Side-chain requirements of a nanobody against a Gemmiger sigma-70 region 4 protein

A surface that mixes methionine, proline and other nonpolar residues with arginine and glutamine poses a double problem: a binder must cover the greasy parts without stranding the polar groups beside them. The site studied here, formed by helices and loops of the RNA polymerase sigma-70 region 4 domain-containing protein from Gemmiger, was of this kind. All structures and changes in binding were computed, and none was checked by measurement.

The target sequence was: METIGRKQEQALHRAELAALGRAQRKSTEPGEALPVTAADRREQVQQFLRRYRQAVAQAEDLAGEVQALRLLEDRLGSTLPPSSPALARLEQLTAQLEDQLARCLDIRAQVERVIQMVGDEQQQRILQLRYIRGMTWERIGHTLTLDERWVRRLHAKTLDSLARHMPPL

The starting nanobody was: QVQLQESGGGLVQAGGSLRLSCAASAALSSFLYMGWYRQAPGKERAAAAAAFVDGTTSAADSVKGRFTISRDNAKNTVYLQMNSLKPEDTAVYYCAAKRFSLSGGPYWGQGTQVTVSS

Modelled complex:
């Protein structure tokens, strides 16, 4: 429970920092409303692409809680009554885990469809390794036999291409 | 070839509400997003709200808290609920639907007029 709330709090903090940056740009250029910047649109695309790994992390947290309760149940054996709060919680968390795994499959399909919009195979591969497989930039460079800085540049170019096709919000 | 049919526009007094509808000729899951743009007289067309394939939504700062976008997958329809309308919301509202492609822009409806009187 605390772990899920902490992750939500981190996501809200990142959104607050992005909104602050937009507000600061507005306040420094008086007159007409400021347009959404290229950096803002790139960040929106990246937030969409990150949803799969975020969903997997939530599933991993739930799976850890289920495993912990199953180990407790095994150690206590027949001393737990059938209506114990621990057994009820185990059933509840198991159902939540199943729901979260289904969400992971749906989100993965959506992210992969966006990745497939990119025509360049190397750019597609970078996105798959980053946002589906969850690799670090260093590991991606090693896997593709590319310099890490070059990987980061291709990634940024790819995000810009995707961002031009998102609504400017 | 996707067809988008808007409806629900009209004349309303400030503080009032309208609900716009956009029926698509294809399943909503086939689009990366569907949304509403608006064009006020003498201004460029601007995005007002969008609903993405993952169920998340986004809205322009000028309409946040007043406009709500929603989807009905069974009817292939996207709705824009517009509350607390202001005269500056007066515009032609266009439905847009973007496929999963970097080729070309979104499909557009013909637009529906929304006029908010003081």
């Amino acid at each position: 429970m605390e772990t899920i709330g902490r992750k939500q709090e981190q996501a809200l903090h990142r959104a607050e920092l992005a909104a602050l940056g937009r507000a600061q740009r507005k306040s420094t250029e008086p007159g007409e409303a400021l347009p959404v910047t290229a950096a803002d649109r790139r960040e929106q695309v990246q937030q969409f692409l990150r949803r799969y790994r975020q969903a997997v992390a939530q599933a991993e947290d739930l799976a850890g809680e289920v495993q912990a309760l199953r180990l407790l149940e095994d150690r206590l054996g027949s001393t737990l009554p059938p209506s114990s709060p621990a057994l009820a919680r185990l059933e509840q968390l198991t159902a939540q885990l199943e729901d979260q795994l289904a969400r992971c499959l749906d989100i993965r399909a959506q992210v992969e469809r966006v990745i497939q919009m990119v025509g360049d195979e190397q750019q597609q591969r970078i996105l798959q390794l980053r946002y589906i497989r969850g690799m670090t930039w260093e590991r991606i460079g090693h896997t593709l036999t590319l310099d890490e800085r070059w990987v980061r540049r291709l990634h940024a170019k790819t995000l810009d291409s995707l961002a031009r096709h998102m609504p400017p919000l | 070839q996707v067809q988008l049919q808007e409806s629900g526009g009209g004349l309303v007094q400030a503080g009032g509400s309208l609900r716009l509808s956009c029926a698509a000729s294809a399943a909503l899951s086939s689009f990366l997003y569907m949304g509403w743009y608006r064009q006020a007289p003498g201004k460029e067309r601007a995005a007002a709200a969008a609903a993405f394939v993952d169920g998340t939504t986004s809205a322009a700062d000028s309409v946040k808290g007043r406009f709500t976008i929603s989807r009905d997958n069974a009817k292939n329809t996207v709705y824009l609920q517009m509350n607390s309308l202001k005269p500056e919301d007066t515009a032609v509202y266009y439905c847009a639907a973007k496929r999963f492609s970097l080729s070309g822009g979104p499909y557009w409806g013909q637009g529906t007029q929304v006029t908010v009187s003081s």

Residues were numbered sequentially along each chain, not by an antibody scheme. Each mutant was made from the best design so far, called the reference, and compared with it.

The edit A59W enlarged a CDR2 alanine that only grazed target Leu169. Predicted affinity fell, and the edit was dropped. The tryptophan made no more contact than the alanine, so its bulk apparently bought nothing, although the contacts did not explain the loss.

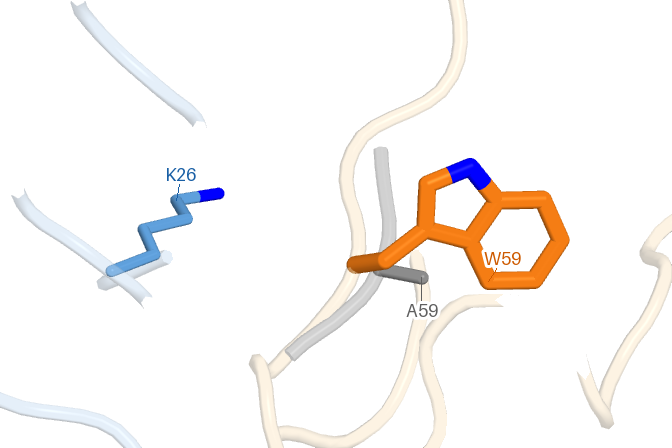
A59W near target Lys26, with the old binder laid onto the new pose, the old side chain in gray, the new one in orange and the target in blue. These views use one predicted model apiece and draw its polar contacts as dashes; the text follows the consensus of the predictions, so the two can differ.

S29E/T56D placed acids at CDR1 Ser29, whose backbone hydrogen-bonded to target Arg113, and CDR2 Thr56, which lay against target Arg51 and hydrogen-bonded to it. The mutant ranked far worse and was discarded. No reliable pose was obtained, so neither edit could be singled out. Nearby arginines were evidently not enough to make this pair of acids favorable.

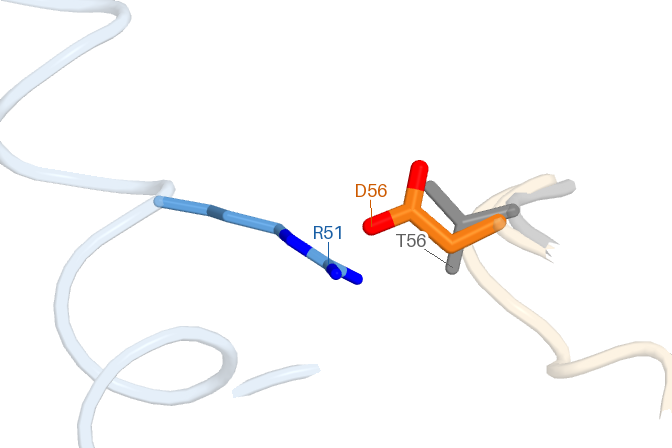
T56D and target Arg51, with the mutant laid onto the earlier pose.

In CDR3, G104S added a side chain to a glycine at the fringe of target His165. Predicted binding was essentially unchanged, and the reference stood. The serine remained just as peripheral, which probably explained the indifference.

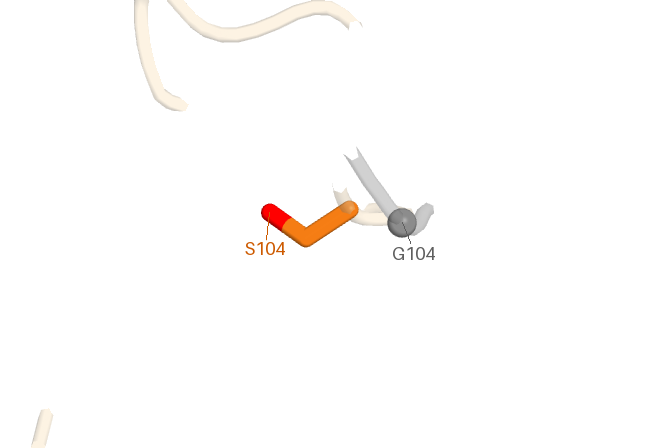
G104S, with no target residue close enough to be drawn.

K98H replaced a CDR3 lysine that rested against target His165. The result was a large predicted loss, and the lysine stayed. The complex could not be modelled with confidence, but the short, mostly neutral histidine may have lacked the reach or flexibility of lysine.

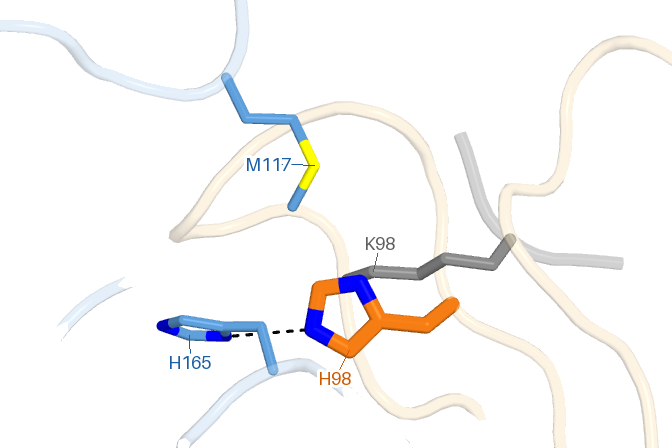
K98H with target Met117 and His165.

The CDR1 edit Y33W exchanged one aromatic ring for another where the tyrosine lay on target Met166 and Pro167. The modelled interface improved, and this mutant became the reference. Trp33 kept both contacts and added a hydrogen bond to the backbone of target His165. An indole offers a broad face and an NH donor, a combination that likely suited nonpolar side chains next to an accessible backbone carbonyl.

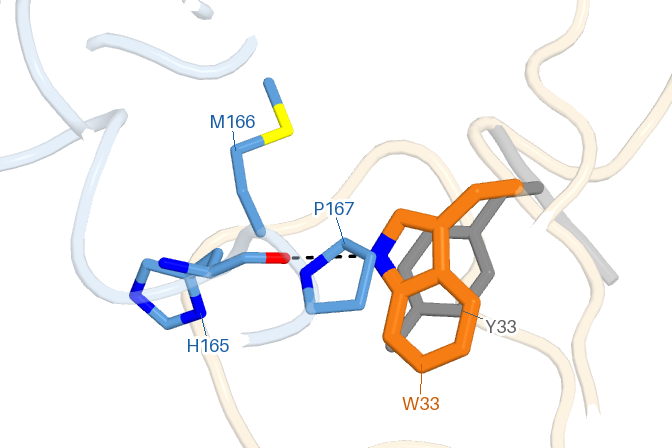
Y33W with target His165, Met166 and Pro167.

S30E changed a CDR1 serine that had little contact with target Arg113. The mutant ranked about the same and was not carried forward. Glu30 did form a salt bridge with that arginine, but the attraction may have been offset by the cost of desolvating and ordering two flexible charged groups.

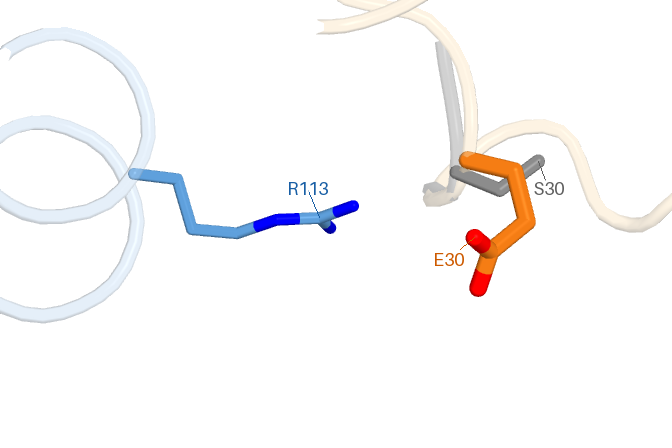
S30E with target Arg113.

A50W/S101N altered CDR2 Ala50, which sat against target Pro167, and CDR3 Ser101, which only brushed target Met117 and His165. Predicted affinity fell sharply, and both edits were dropped. Trp50 touched target Pro167 and Leu169, while Asn101 stayed marginal. Binder Phe52 gained contact with target Met166, but binder Ser58 lost its contact with Leu169. The indole may have crowded the target's C-terminal tail, though its effect was not separated from that of the asparagine.

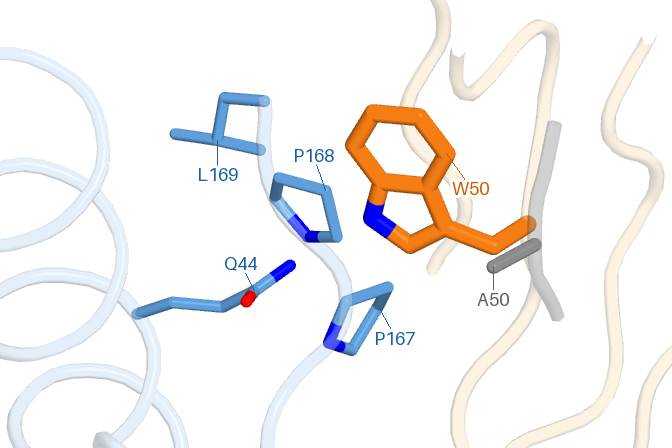
A50W with target Gln44, Pro167, Pro168 and Leu169.

Two CDR3 edits were combined in F100L/G104F. Phe100 had covered target Arg113, Val114 and Met117, whereas Gly104 scarcely reached target His165. The modelled interface deteriorated greatly, leaving the reference in place. In a shifted pose, Leu100 no longer reached Met117, and Phe104 met target Gln8, Glu9 and Leu12. Binder Phe52 gained target Met166, but the backbone of binder Leu102 lost its hydrogen bond to His165. Either edit could have displaced the loop, and the new contacts apparently did not compensate.

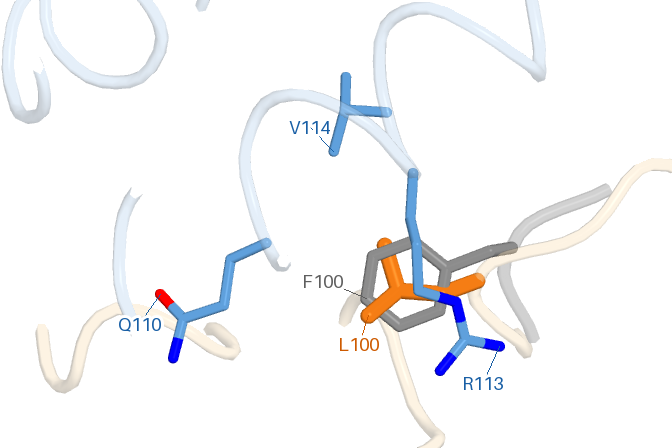
F100L with target Gln110, Arg113 and Val114, the old binder laid onto the new pose.

L32F/F100D changed CDR1 Leu32, which contacted target Met117 and Met166, together with binder Phe100 on its patch around target Val114. The pair was predicted to diminish binding severely and was rejected. No dependable pose emerged. A carboxylate on a largely nonpolar patch was a plausible cause, but so was crowding by the new ring at position 32.

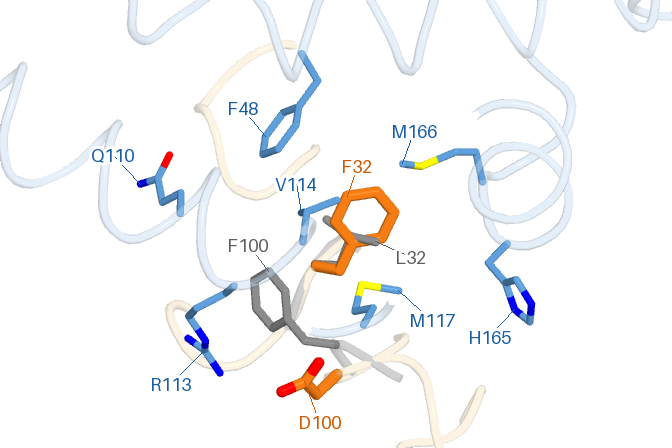
L32F/F100D laid onto the earlier pose, with target residues including Arg113, Val114, Met117 and Met166.

S101T/L102R edited two neighbors in CDR3. Ser101 was peripheral, while Leu102 lay against target Met117, Leu162 and His165 and hydrogen-bonded to the histidine through its backbone. Predicted affinity rose, and both edits joined Y33W in the reference. Arg102 kept the Met117 contact, gave up the others, reached target Gly119 and hydrogen-bonded to the backbone of target Gln116. Thr101 remained marginal, and binder Phe52 gained target Met166. Arginine can pack with its aliphatic stem while donating hydrogen bonds at its tip, which may have helped, but the threonine could also have contributed by shaping the loop.

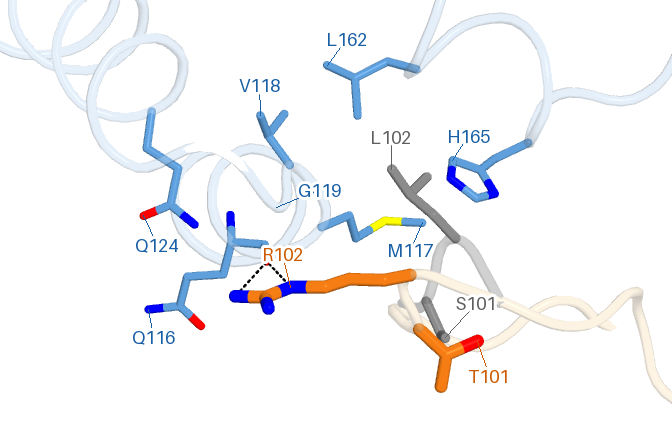
S101T/L102R with target residues including Gln116, Met117, Gly119 and His165.

V53E introduced a charge at a CDR2 valine that touched target Phe48 and Gln110 and, in this reference, made a backbone hydrogen bond to the latter. A large predicted loss followed, so the valine was retained. Glu53 still contacted and hydrogen-bonded to Gln110 but left Phe48. Further away, binder Phe100 lost target Met117, and binder Arg102 lost its links to target Gln116 and Gly119. Removing a nonpolar partner for the target's phenyl ring seemed to unsettle CDR3 as well.

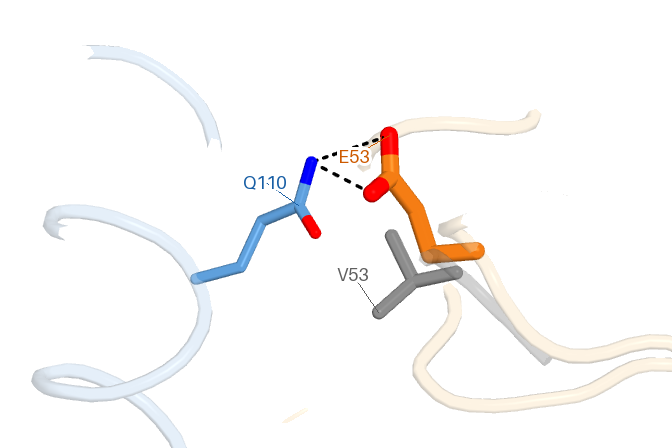
V53E with target Gln110, the old binder laid onto the new pose.

T56S removed a methyl group from a CDR2 threonine that by then only skimmed target Arg51. Predicted affinity held roughly steady, and the reference was kept. The serine made equally little contact, suggesting that the methyl group did little work.

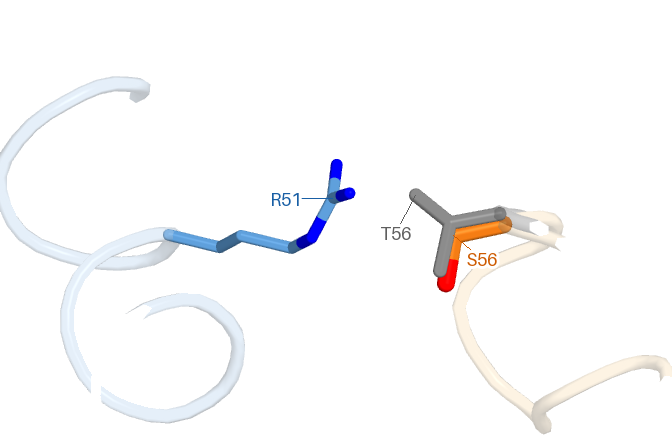
T56S with target Arg51.

F100A removed the CDR3 ring that spanned target Arg113, Val114 and Met117. This mutant ranked far worse and was set aside. Ala100 reached only Arg113, and binder Arg102 lost its hydrogen bond to the backbone of target Gln116. As a single edit, it isolated the value of the phenyl ring, which probably both covered the helix surface and positioned the rest of the loop.

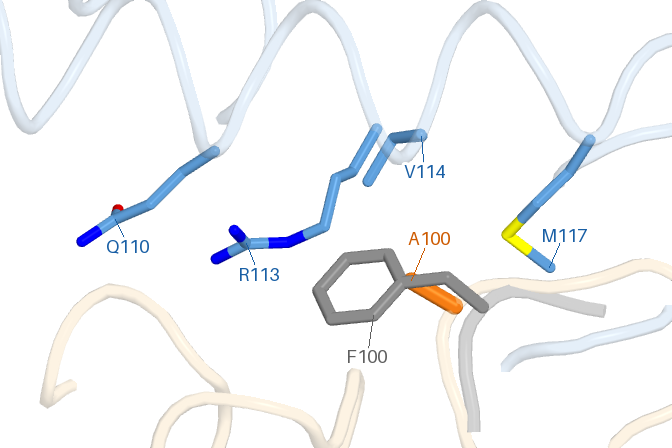
F100A with target Gln110, Arg113, Val114 and Met117.

S58Y/K98R enlarged CDR2 Ser58, next to target Leu169, and CDR3 Lys98, next to target His165. The modelled interface deteriorated markedly, and neither edit was kept. The pose moved, with Tyr58 meeting target Glu32, Leu34 and Gln44, and Arg98 adding a hydrogen bond to His165. Binder Trp33 gained contact with target Pro168, and binder Tyr37 hydrogen-bonded to that proline's backbone. However, binder Leu32 lost target Met166, and framework Ala47 lost target Pro168 and Leu169. The original nonpolar packing may have been worth more than its replacements, though the responsible edit could not be identified.

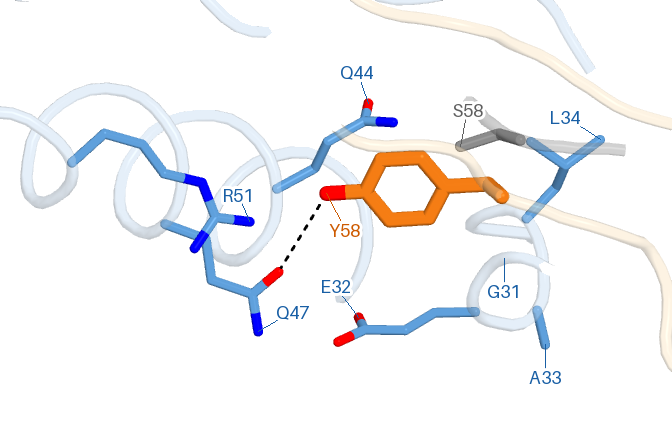
S58Y with target residues including Glu32, Leu34 and Gln44.

T101L replaced a CDR3 threonine that made only glancing contact with target Met117 and His165. Predicted affinity fell steeply, and the threonine stayed. Leu101 was no more engaged, yet the pose shifted and binder Ser58 parted from target Leu169. Local contacts did not explain the loss, which may have reflected a change in loop conformation.

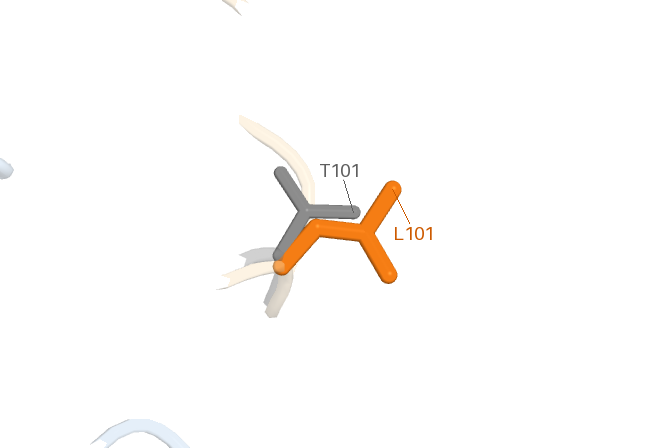
T101L, with the old binder laid onto the new pose and no target residue close enough to be drawn.

The best design overall was Y33W/S101T/L102R. It ranked far better than the starting nanobody, and its interface was predicted with moderate confidence.

Its sequence was: QVQLQESGGGLVQAGGSLRLSCAASAALSSFLWMGWYRQAPGKERAAAAAAFVDGTTSAADSVKGRFTISRDNAKNTVYLQMNSLKPEDTAVYYCAAKRFTRSGGPYWGQGTQVTVSS

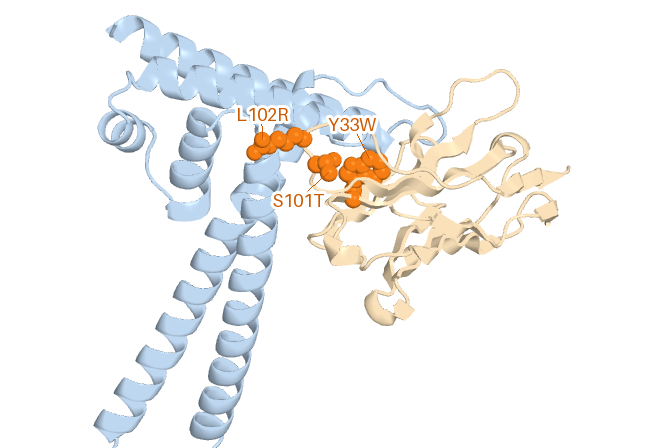
The final complex, with the target in pale blue, the binder in pale orange and the Y33W/S101T/L102R side chains as orange spheres.

Taken together, the predictions favored a binder that covered two largely nonpolar patches. Along the target's tail, from Met166 to Leu169, they favored tryptophan at binder position 33, accompanied by Tyr37, Ala47, Ala50, Phe52 and Ser58. On the target helix bearing Arg113, Val114 and Met117, they favored phenylalanine at position 100 and the Thr101/Arg102 pair, with binder Leu32 bridging the two patches. Binder Val53 supplied a nonpolar partner for target Phe48, and Lys98 a long, flexible one for target His165. Binder Asp54 formed a salt bridge with target Arg51, though it was never varied.

Both predicted gains combined nonpolar packing with a new hydrogen bond to the target backbone, whereas an added salt bridge made no clear difference. The predictions disfavored shrinking binder position 100, placing glutamate at 53 or histidine at 98, and putting leucine in place of the small polar residue at 101. Aromatic residues at 32, 50, 58 and 104, and acids at 29 and 56, also appeared in poorly ranked mutants, but were tested only as paired edits. On this target, the predictions favored preserving the existing packing over gaining contacts through a shift in pose.